Student: The target is a protein from Candidatus Yanofskybacteria containing a phosphotyrosine protein phosphatase I domain.

Its sequence, possibly just one domain, is: MSKLKLLFVCTANINRSRTAEDLLKGSDRYEVQSAGIKKHDQGKQVVTQELVDWADIIFVMDEDHDRHASILQERFGAGKEKVCILCVPDIYAKGDKVLAELLRSRLTAHGIIFR

The starting design, a 94-residue minibinder, is: QHLSALLREIRRVLAQMQRIQEEMRGYAREYYKLEDRYKELKAEQERRGGGDPEIQREMERLLREMERAKKSFHRDDIRWQRLARELIALIAQA

The predicted pose of the binder on its target:
């Protein structure tokens, strides 16, 4: 049985998307990756068409300020059937436990199971 | 009809969750505006060689306001989480 493939996207792939990936790393249910819209020295990777095509669901952190869903549509053709917006703004310091709590709650509301 | 009452309650909870999400966006926008102002003052302090107590006081005030915006955002998220659980329970009854 194949695992559901989840891609977490924020701007720089330093904090928000990395935190989401870390919450689910090692899951028996999900194969997870994270990426950034912009290249950054401290980021793991930048979104590519290959990553978009690999994913079953793409969770983006924010549309209102960061335009993550709009950028994925414009650059990669990733539409609403694949992209979910978590509404997680870039306002938490690296390592803030509130960020992890927020991400967990938003992902749970989208049907993600944590164990 | 019982189903009609359930659907009305589901719509009410969804509307509340949407309104809270809009409030949360407002707090995030406030945080970004405060952060931009903080960065401007920090750059000004650096240009002046540091140590201006008026600039330092304002930077500290901005940090406190940013923290308040974050706390308000978090408080609304807790409310949103409670409503999400209510919504799940209502859907289970339908």

Where does it sit on the target?

Tutor: Across a site made of loops and helix. The target's loops supply Asp64, His65 and a largely hydrophobic stretch including Cys87, Pro89, Ile91 and Tyr92, while its helical part includes Val98, Glu101, Leu102, Ser105, Arg106 and Ala109. The binder's first helix mainly faces the loops, and its second runs from that hydrophobic stretch along the helical part. All structures and binding outcomes here are computed predictions, and none comes from an experiment.

Student: What does the replacement Tyr32Phe do in the binder's first helix?

Tutor: Computed binding goes down. Tyr32 lies against the target's His65, Pro89 and Ile91 and hydrogen-bonds to the Asp90 backbone. Phenylalanine keeps those neighbours but lacks the hydroxyl for that bond, a likely cause of the decline. The binder's Gln21 also loses its contacts with the target's Cys87 and Arg106.

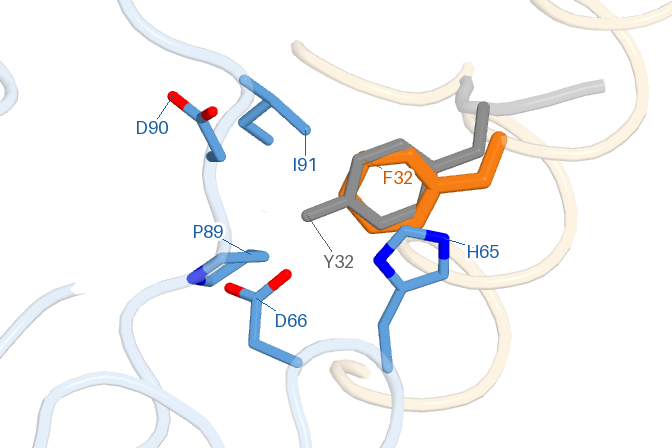
Tyr32Phe, with the old side chain gray, the new one orange, and target residues including His65, Pro89, Asp90 and Ile91 blue. Dashes in these pictures mark polar contacts in a single prediction; the text follows the consensus of the predictions, so the two can differ.

Student: And Gln81Met, in the second helix?

Tutor: Predicted affinity falls. Either side chain touches the target's Ser105, but methionine is probably a poorer partner for a small polar residue. The hydrogen bond from the binder's Gln21 to the target's Arg106 also disappears.

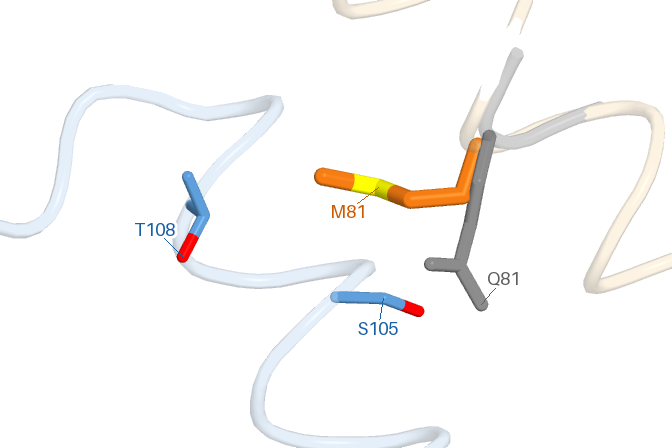
Gln81Met beside the target's Ser105 and Thr108.

Student: How does Lys70Val + Phe73Tyr fare on that helix?

Tutor: Computed binding drops sharply. Valine keeps lysine's contacts with the target's Ile91 and Tyr92. Phe73 nestles among the target's Pro89, Ile91, Tyr92 and Leu102, whereas tyrosine gives up Leu102 and hydrogen-bonds to the Cys87 backbone. The binder's Gln21 loses its contacts too. A hydroxyl may displace the ring from its hydrophobic seat, though either replacement could be responsible.

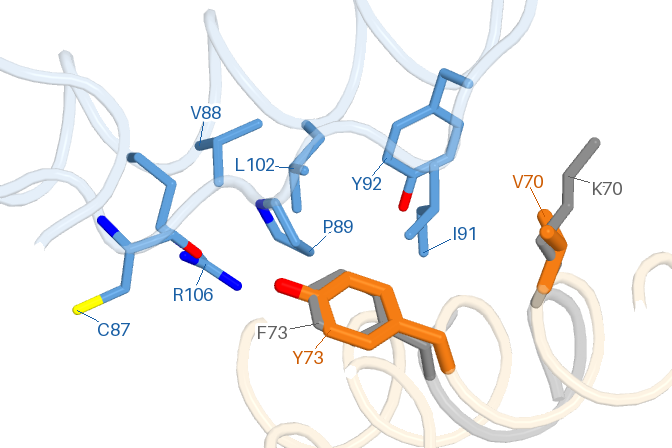
Lys70Val + Phe73Tyr among the target's Cys87, Pro89, Ile91, Tyr92 and Leu102.

Student: What about Gln81Leu?

Tutor: It lowers predicted affinity. Leucine still meets the target's Ser105, while the binder's Gln21 loses its hold on the target's Cys87 and Arg106. Since methionine also sets the design back, position 81 seems to prefer a polar side chain.

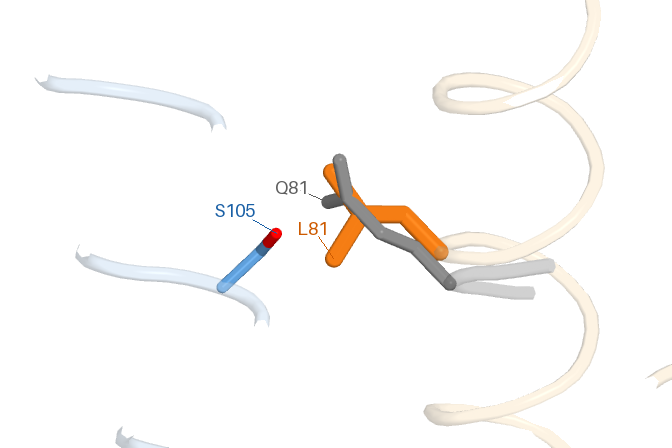
Gln81Leu next to the target's Ser105.

Student: What comes of Met24Tyr + Asp77Leu, one on each helix?

Tutor: A large fall in predicted affinity. Beforehand, Met24 only grazes the target's Arg106, while Asp77 forms a salt bridge with that arginine and touches the target's Leu102. The variant cannot be placed reliably on the target, so there are no new contacts to explain the fall.

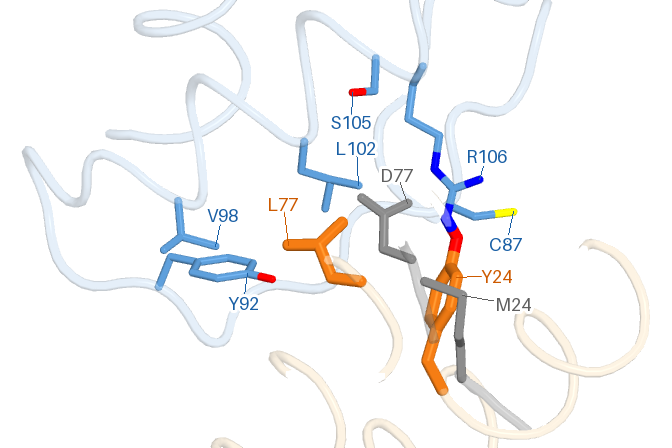
Met24Tyr + Asp77Leu with the target's Cys87, Leu102 and Arg106.

Student: And Tyr31Lys, in the first helix?

Tutor: Computed binding goes far down. Tyr31 rests against the target's Ile91, and with lysine the binder's placement becomes uncertain. A flexible, charged chain is plausibly a poor substitute for a ring covering a hydrophobic residue.

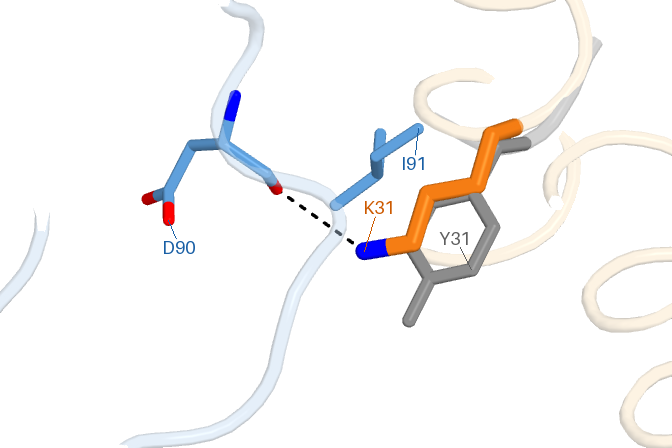
Tyr31Lys near the target's Asp90 and Ile91.

Student: What does Arg25Tyr + Arg29Lys do on the same helix?

Tutor: Predicted affinity falls steeply. Both arginines face the target's Asp64, Arg25 leaning against it and Arg29 forming a salt bridge. Tyrosine keeps the first contact and also reaches the target's Cys87, but lysine scarcely meets the aspartate. Removing one positive charge and shortening the other side chain may leave that acid poorly paired.

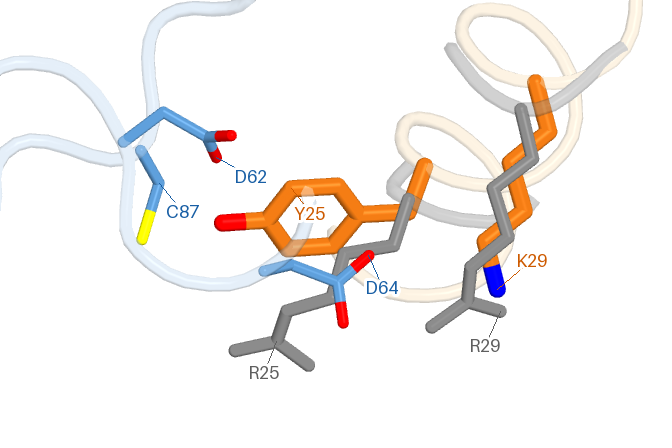
Arg25Tyr + Arg29Lys with the target's Asp62, Asp64 and Cys87.

Student: What happens with Tyr31His + Asp77Leu?

Tutor: Predicted affinity rises, and this variant takes over from the starting design as the running best. Histidine keeps a ring against the target's Ile91. Leucine surrenders the salt bridge to the target's Arg106 but lies against Glu101 as well as Leu102. The binder's Trp80 gains contact with the target's Ser105, Gln81 hydrogen-bonds to that serine, and Tyr32 settles against the target's Asp90. Removing a negative charge beside an acid and a leucine may help, although the credit belongs to the pair. The result also suggests that Met24Tyr is the trouble in the earlier pairing.

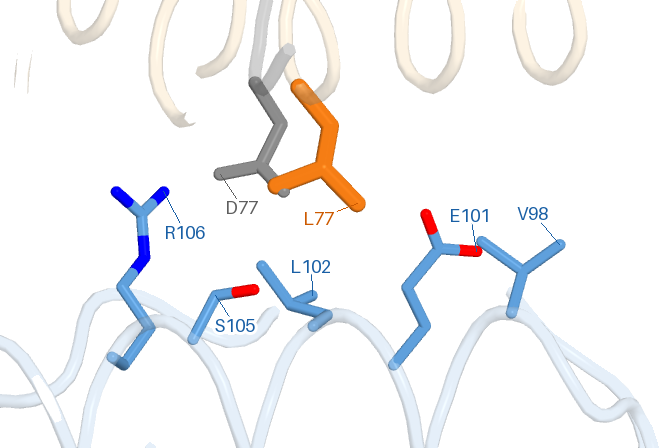
Asp77Leu among the target's Val98, Glu101, Leu102, Ser105 and Arg106.

Student: Building on that, how does Gln21Asn + Trp80Tyr do?

Tutor: Computed binding goes down. In the running best, Gln21 only brushes the target's Cys87 and Arg106, and asparagine adds a hydrogen bond to the arginine. On the second helix, however, Trp80 spans the target's Ser105, Arg106 and Ala109, whereas tyrosine reaches only the serine. The coverage lost with the smaller ring may outweigh the new bond, but the two effects are not separated.

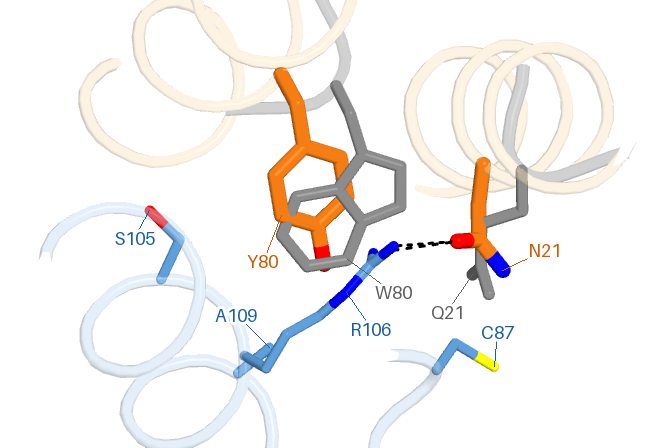
Gln21Asn + Trp80Tyr beside the target's Cys87, Ser105, Arg106 and Ala109.

Student: And Met24Gln, in the first helix?

Tutor: Computed binding goes up, so Gln24 joins His31 and Leu77 in the running best. Where methionine hardly meets the target's Arg106, glutamine hydrogen-bonds to it. An amide oxygen is a natural acceptor for arginine, and it may supply a polar partner in place of the binder's former Asp77.

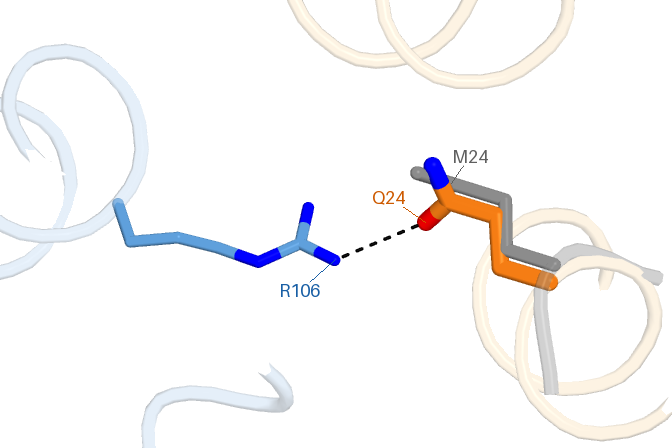
Met24Gln next to the target's Arg106.

Student: What about His31Phe + Ala69Ile?

Tutor: Predicted affinity is about the same, and the running best stands. Phenylalanine rests on the target's Ile91 as histidine does, and position 69, on the second helix, makes no lasting target contact with either side chain. The binder's Lys70 gains a backbone hydrogen bond to the target's Tyr92, while Tyr32 slips off the target's Pro89. Position 31 appears to accept different aromatic rings.

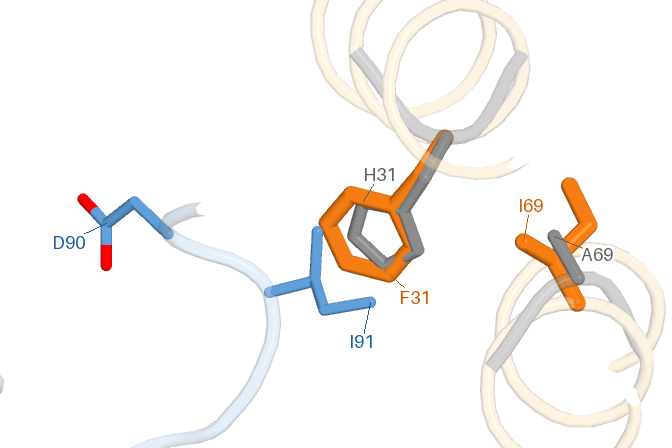
His31Phe + Ala69Ile with the target's Asp90 and Ile91.

Student: How does His74Asn + Leu77Phe turn out on the second helix?

Tutor: Computed binding holds roughly level, so neither replacement is kept. His74 touches the target's Val98 and hydrogen-bonds to Glu101; asparagine bonds to the target's Tyr92 instead. Phenylalanine keeps leucine's contacts and adds the target's Ser105, against which the binder's Gln81 no longer packs. The binder's Lys70 gains a salt bridge with the target's Asp96. The gains and losses may simply balance.

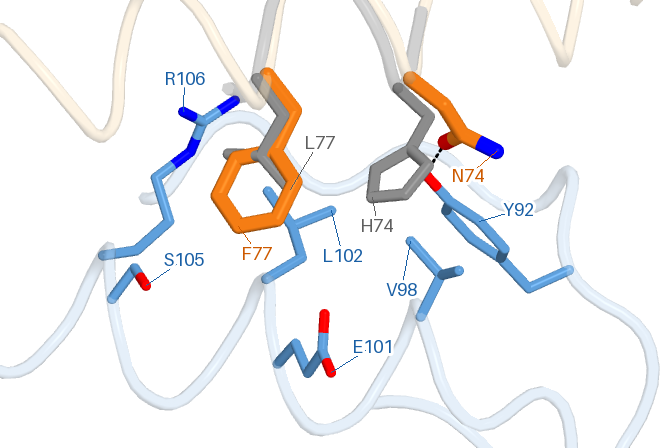
His74Asn + Leu77Phe among the target's Tyr92, Val98, Glu101, Leu102 and Ser105.

Student: What does Tyr32Glu do?

Tutor: Predicted affinity falls a long way. In the running best, Tyr32 lies against the target's His65, Pro89 and Asp90 and bonds to the Asp90 backbone. With glutamate there is no trustworthy model of the complex. Losing the ring and bringing a negative charge close to an aspartate are both plausible causes.

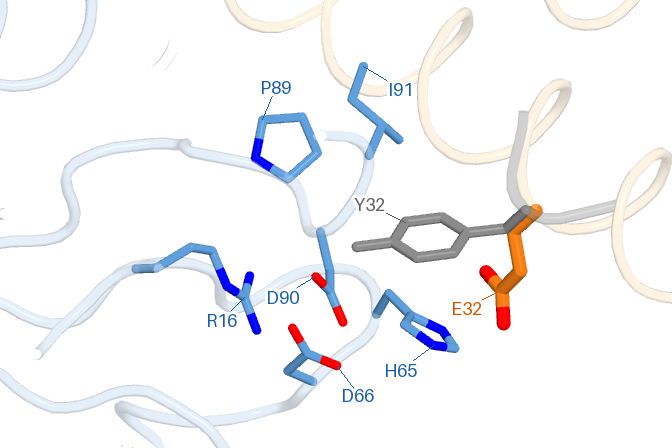
Tyr32Glu near the target's His65, Asp66, Pro89 and Asp90.

Student: And His74Asn by itself?

Tutor: There is little change in computed binding, and His74 stays. Asparagine again trades the target's Val98 and Glu101 for a hydrogen bond to Tyr92. The binder's Lys70 again pairs with the target's Asp96, while its Leu77 and Gln81 lose their contacts with the target's Glu101. The two arrangements seem about equally acceptable.

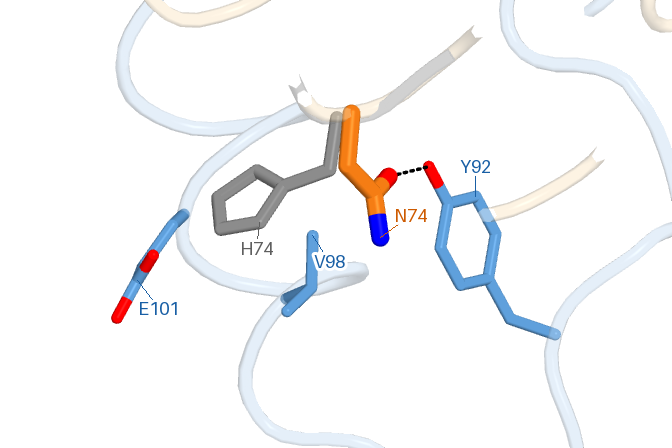
His74Asn beside the target's Tyr92, Val98 and Glu101.

Student: What comes of Gln21Lys, in the first helix?

Tutor: Computed binding goes down. Gln21 now lies against the target's Arg106, and lysine touches both that residue and Cys87. Placing a positive charge beside arginine is probably unfavorable. At the target's Asp64, the salt bridge also passes from the binder's Arg29 to Arg25, hinting that the helix shifts.

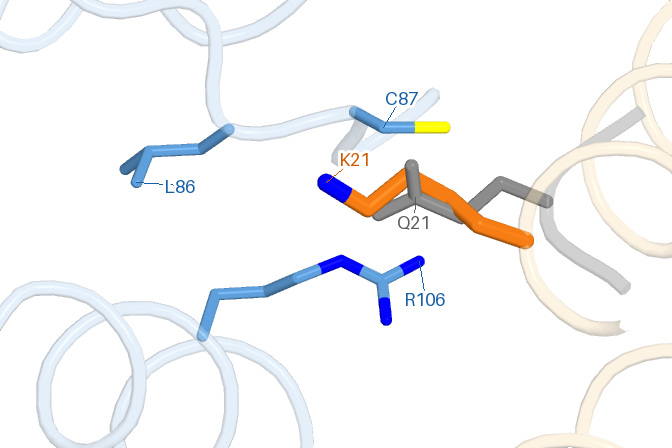
Gln21Lys with the target's Leu86, Cys87 and Arg106.

Student: How about Leu77Glu?

Tutor: It brings a large fall in predicted affinity. Glutamate keeps contact with the target's Leu102, leaves Glu101 and forms a salt bridge with Arg106, much like the original aspartate. Meanwhile the binder's Lys70, Phe73 and His74 lose contacts with the target's Ile91, Leu102 and Glu101, respectively. The bridge apparently cannot repay the cost of an acid in this partly hydrophobic spot near another acid.

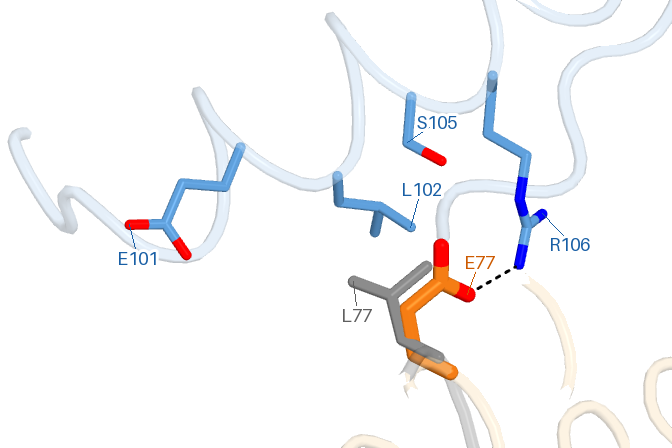
Leu77Glu among the target's Glu101, Leu102, Ser105 and Arg106.

Student: And Arg29Gln?

Tutor: Predicted affinity falls. The salt bridge to the target's Asp64 disappears, and glutamine finds no stable contact in its place. Together with the earlier lysine variant, this suggests that position 29 needs both arginine's charge and its reach.

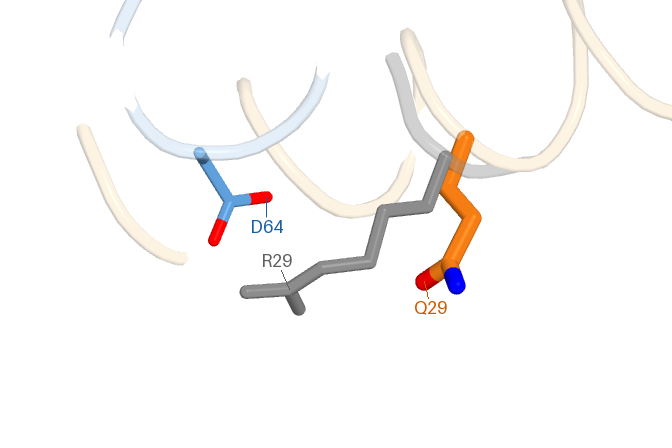
Arg29Gln opposite the target's Asp64.

Student: What happens with Tyr32Trp?

Tutor: Computed binding goes down sharply. Tryptophan keeps the target's His65 and Pro89 and the bond to the Asp90 backbone, and it leans on Ile91 rather than Asp90. Such similar contacts do not explain so large a fall, though the bulkier ring may fit awkwardly.

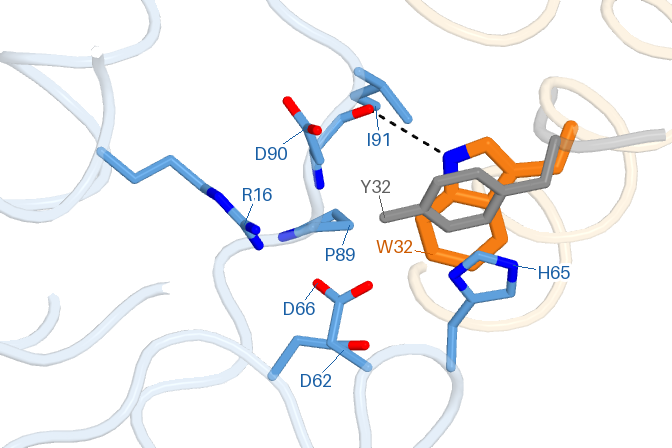
Tyr32Trp among the target's His65, Pro89, Asp90 and Ile91.

Student: Which design is best overall?

Tutor: The one carrying Met24Gln + Tyr31His + Asp77Leu. Its predicted affinity is far above that of the starting design, and its interface is modelled with confidence.

Its sequence is: QHLSALLREIRRVLAQMQRIQEEQRGYAREHYKLEDRYKELKAEQERRGGGDPEIQREMERLLREMERAKKSFHRDLIRWQRLARELIALIAQA

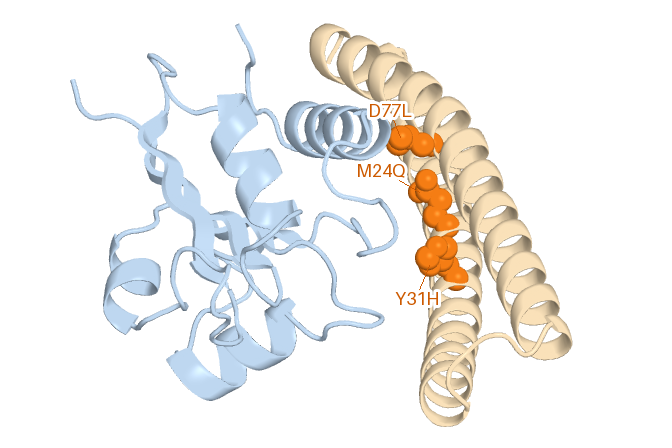
The whole final complex, with the target pale blue, the binder pale orange, and the side chains from Met24Gln + Tyr31His + Asp77Leu as orange spheres.

Student: So what does this target want from a binder?

Tutor: On the binder's first helix, the predictions favor Tyr32 bonding to the target's Asp90 backbone, an aromatic ring at 31 over the target's Ile91, and arginines at 25 and 29 facing its Asp64. Near the target's Arg106 they favor neutral amides, with Gln24 supplying a hydrogen bond and Gln21 alongside.

On the second helix, they favor leucine or phenylalanine at 77 against the target's Leu102, and polar Gln81 by its Glu101 and Ser105. The binder's Phe73, in the hydrophobic patch with Lys70 beside it, and Trp80, along the target's helix, look worth keeping, although they are only replaced in pairs. Position 74 accepts histidine or asparagine.

The predictions argue against an acid at 77, even one that forms a salt bridge, lysine at 21 or 31, glutamine at 29, methionine or leucine at 81, and exchanging Tyr32 for glutamate or even for phenylalanine or tryptophan.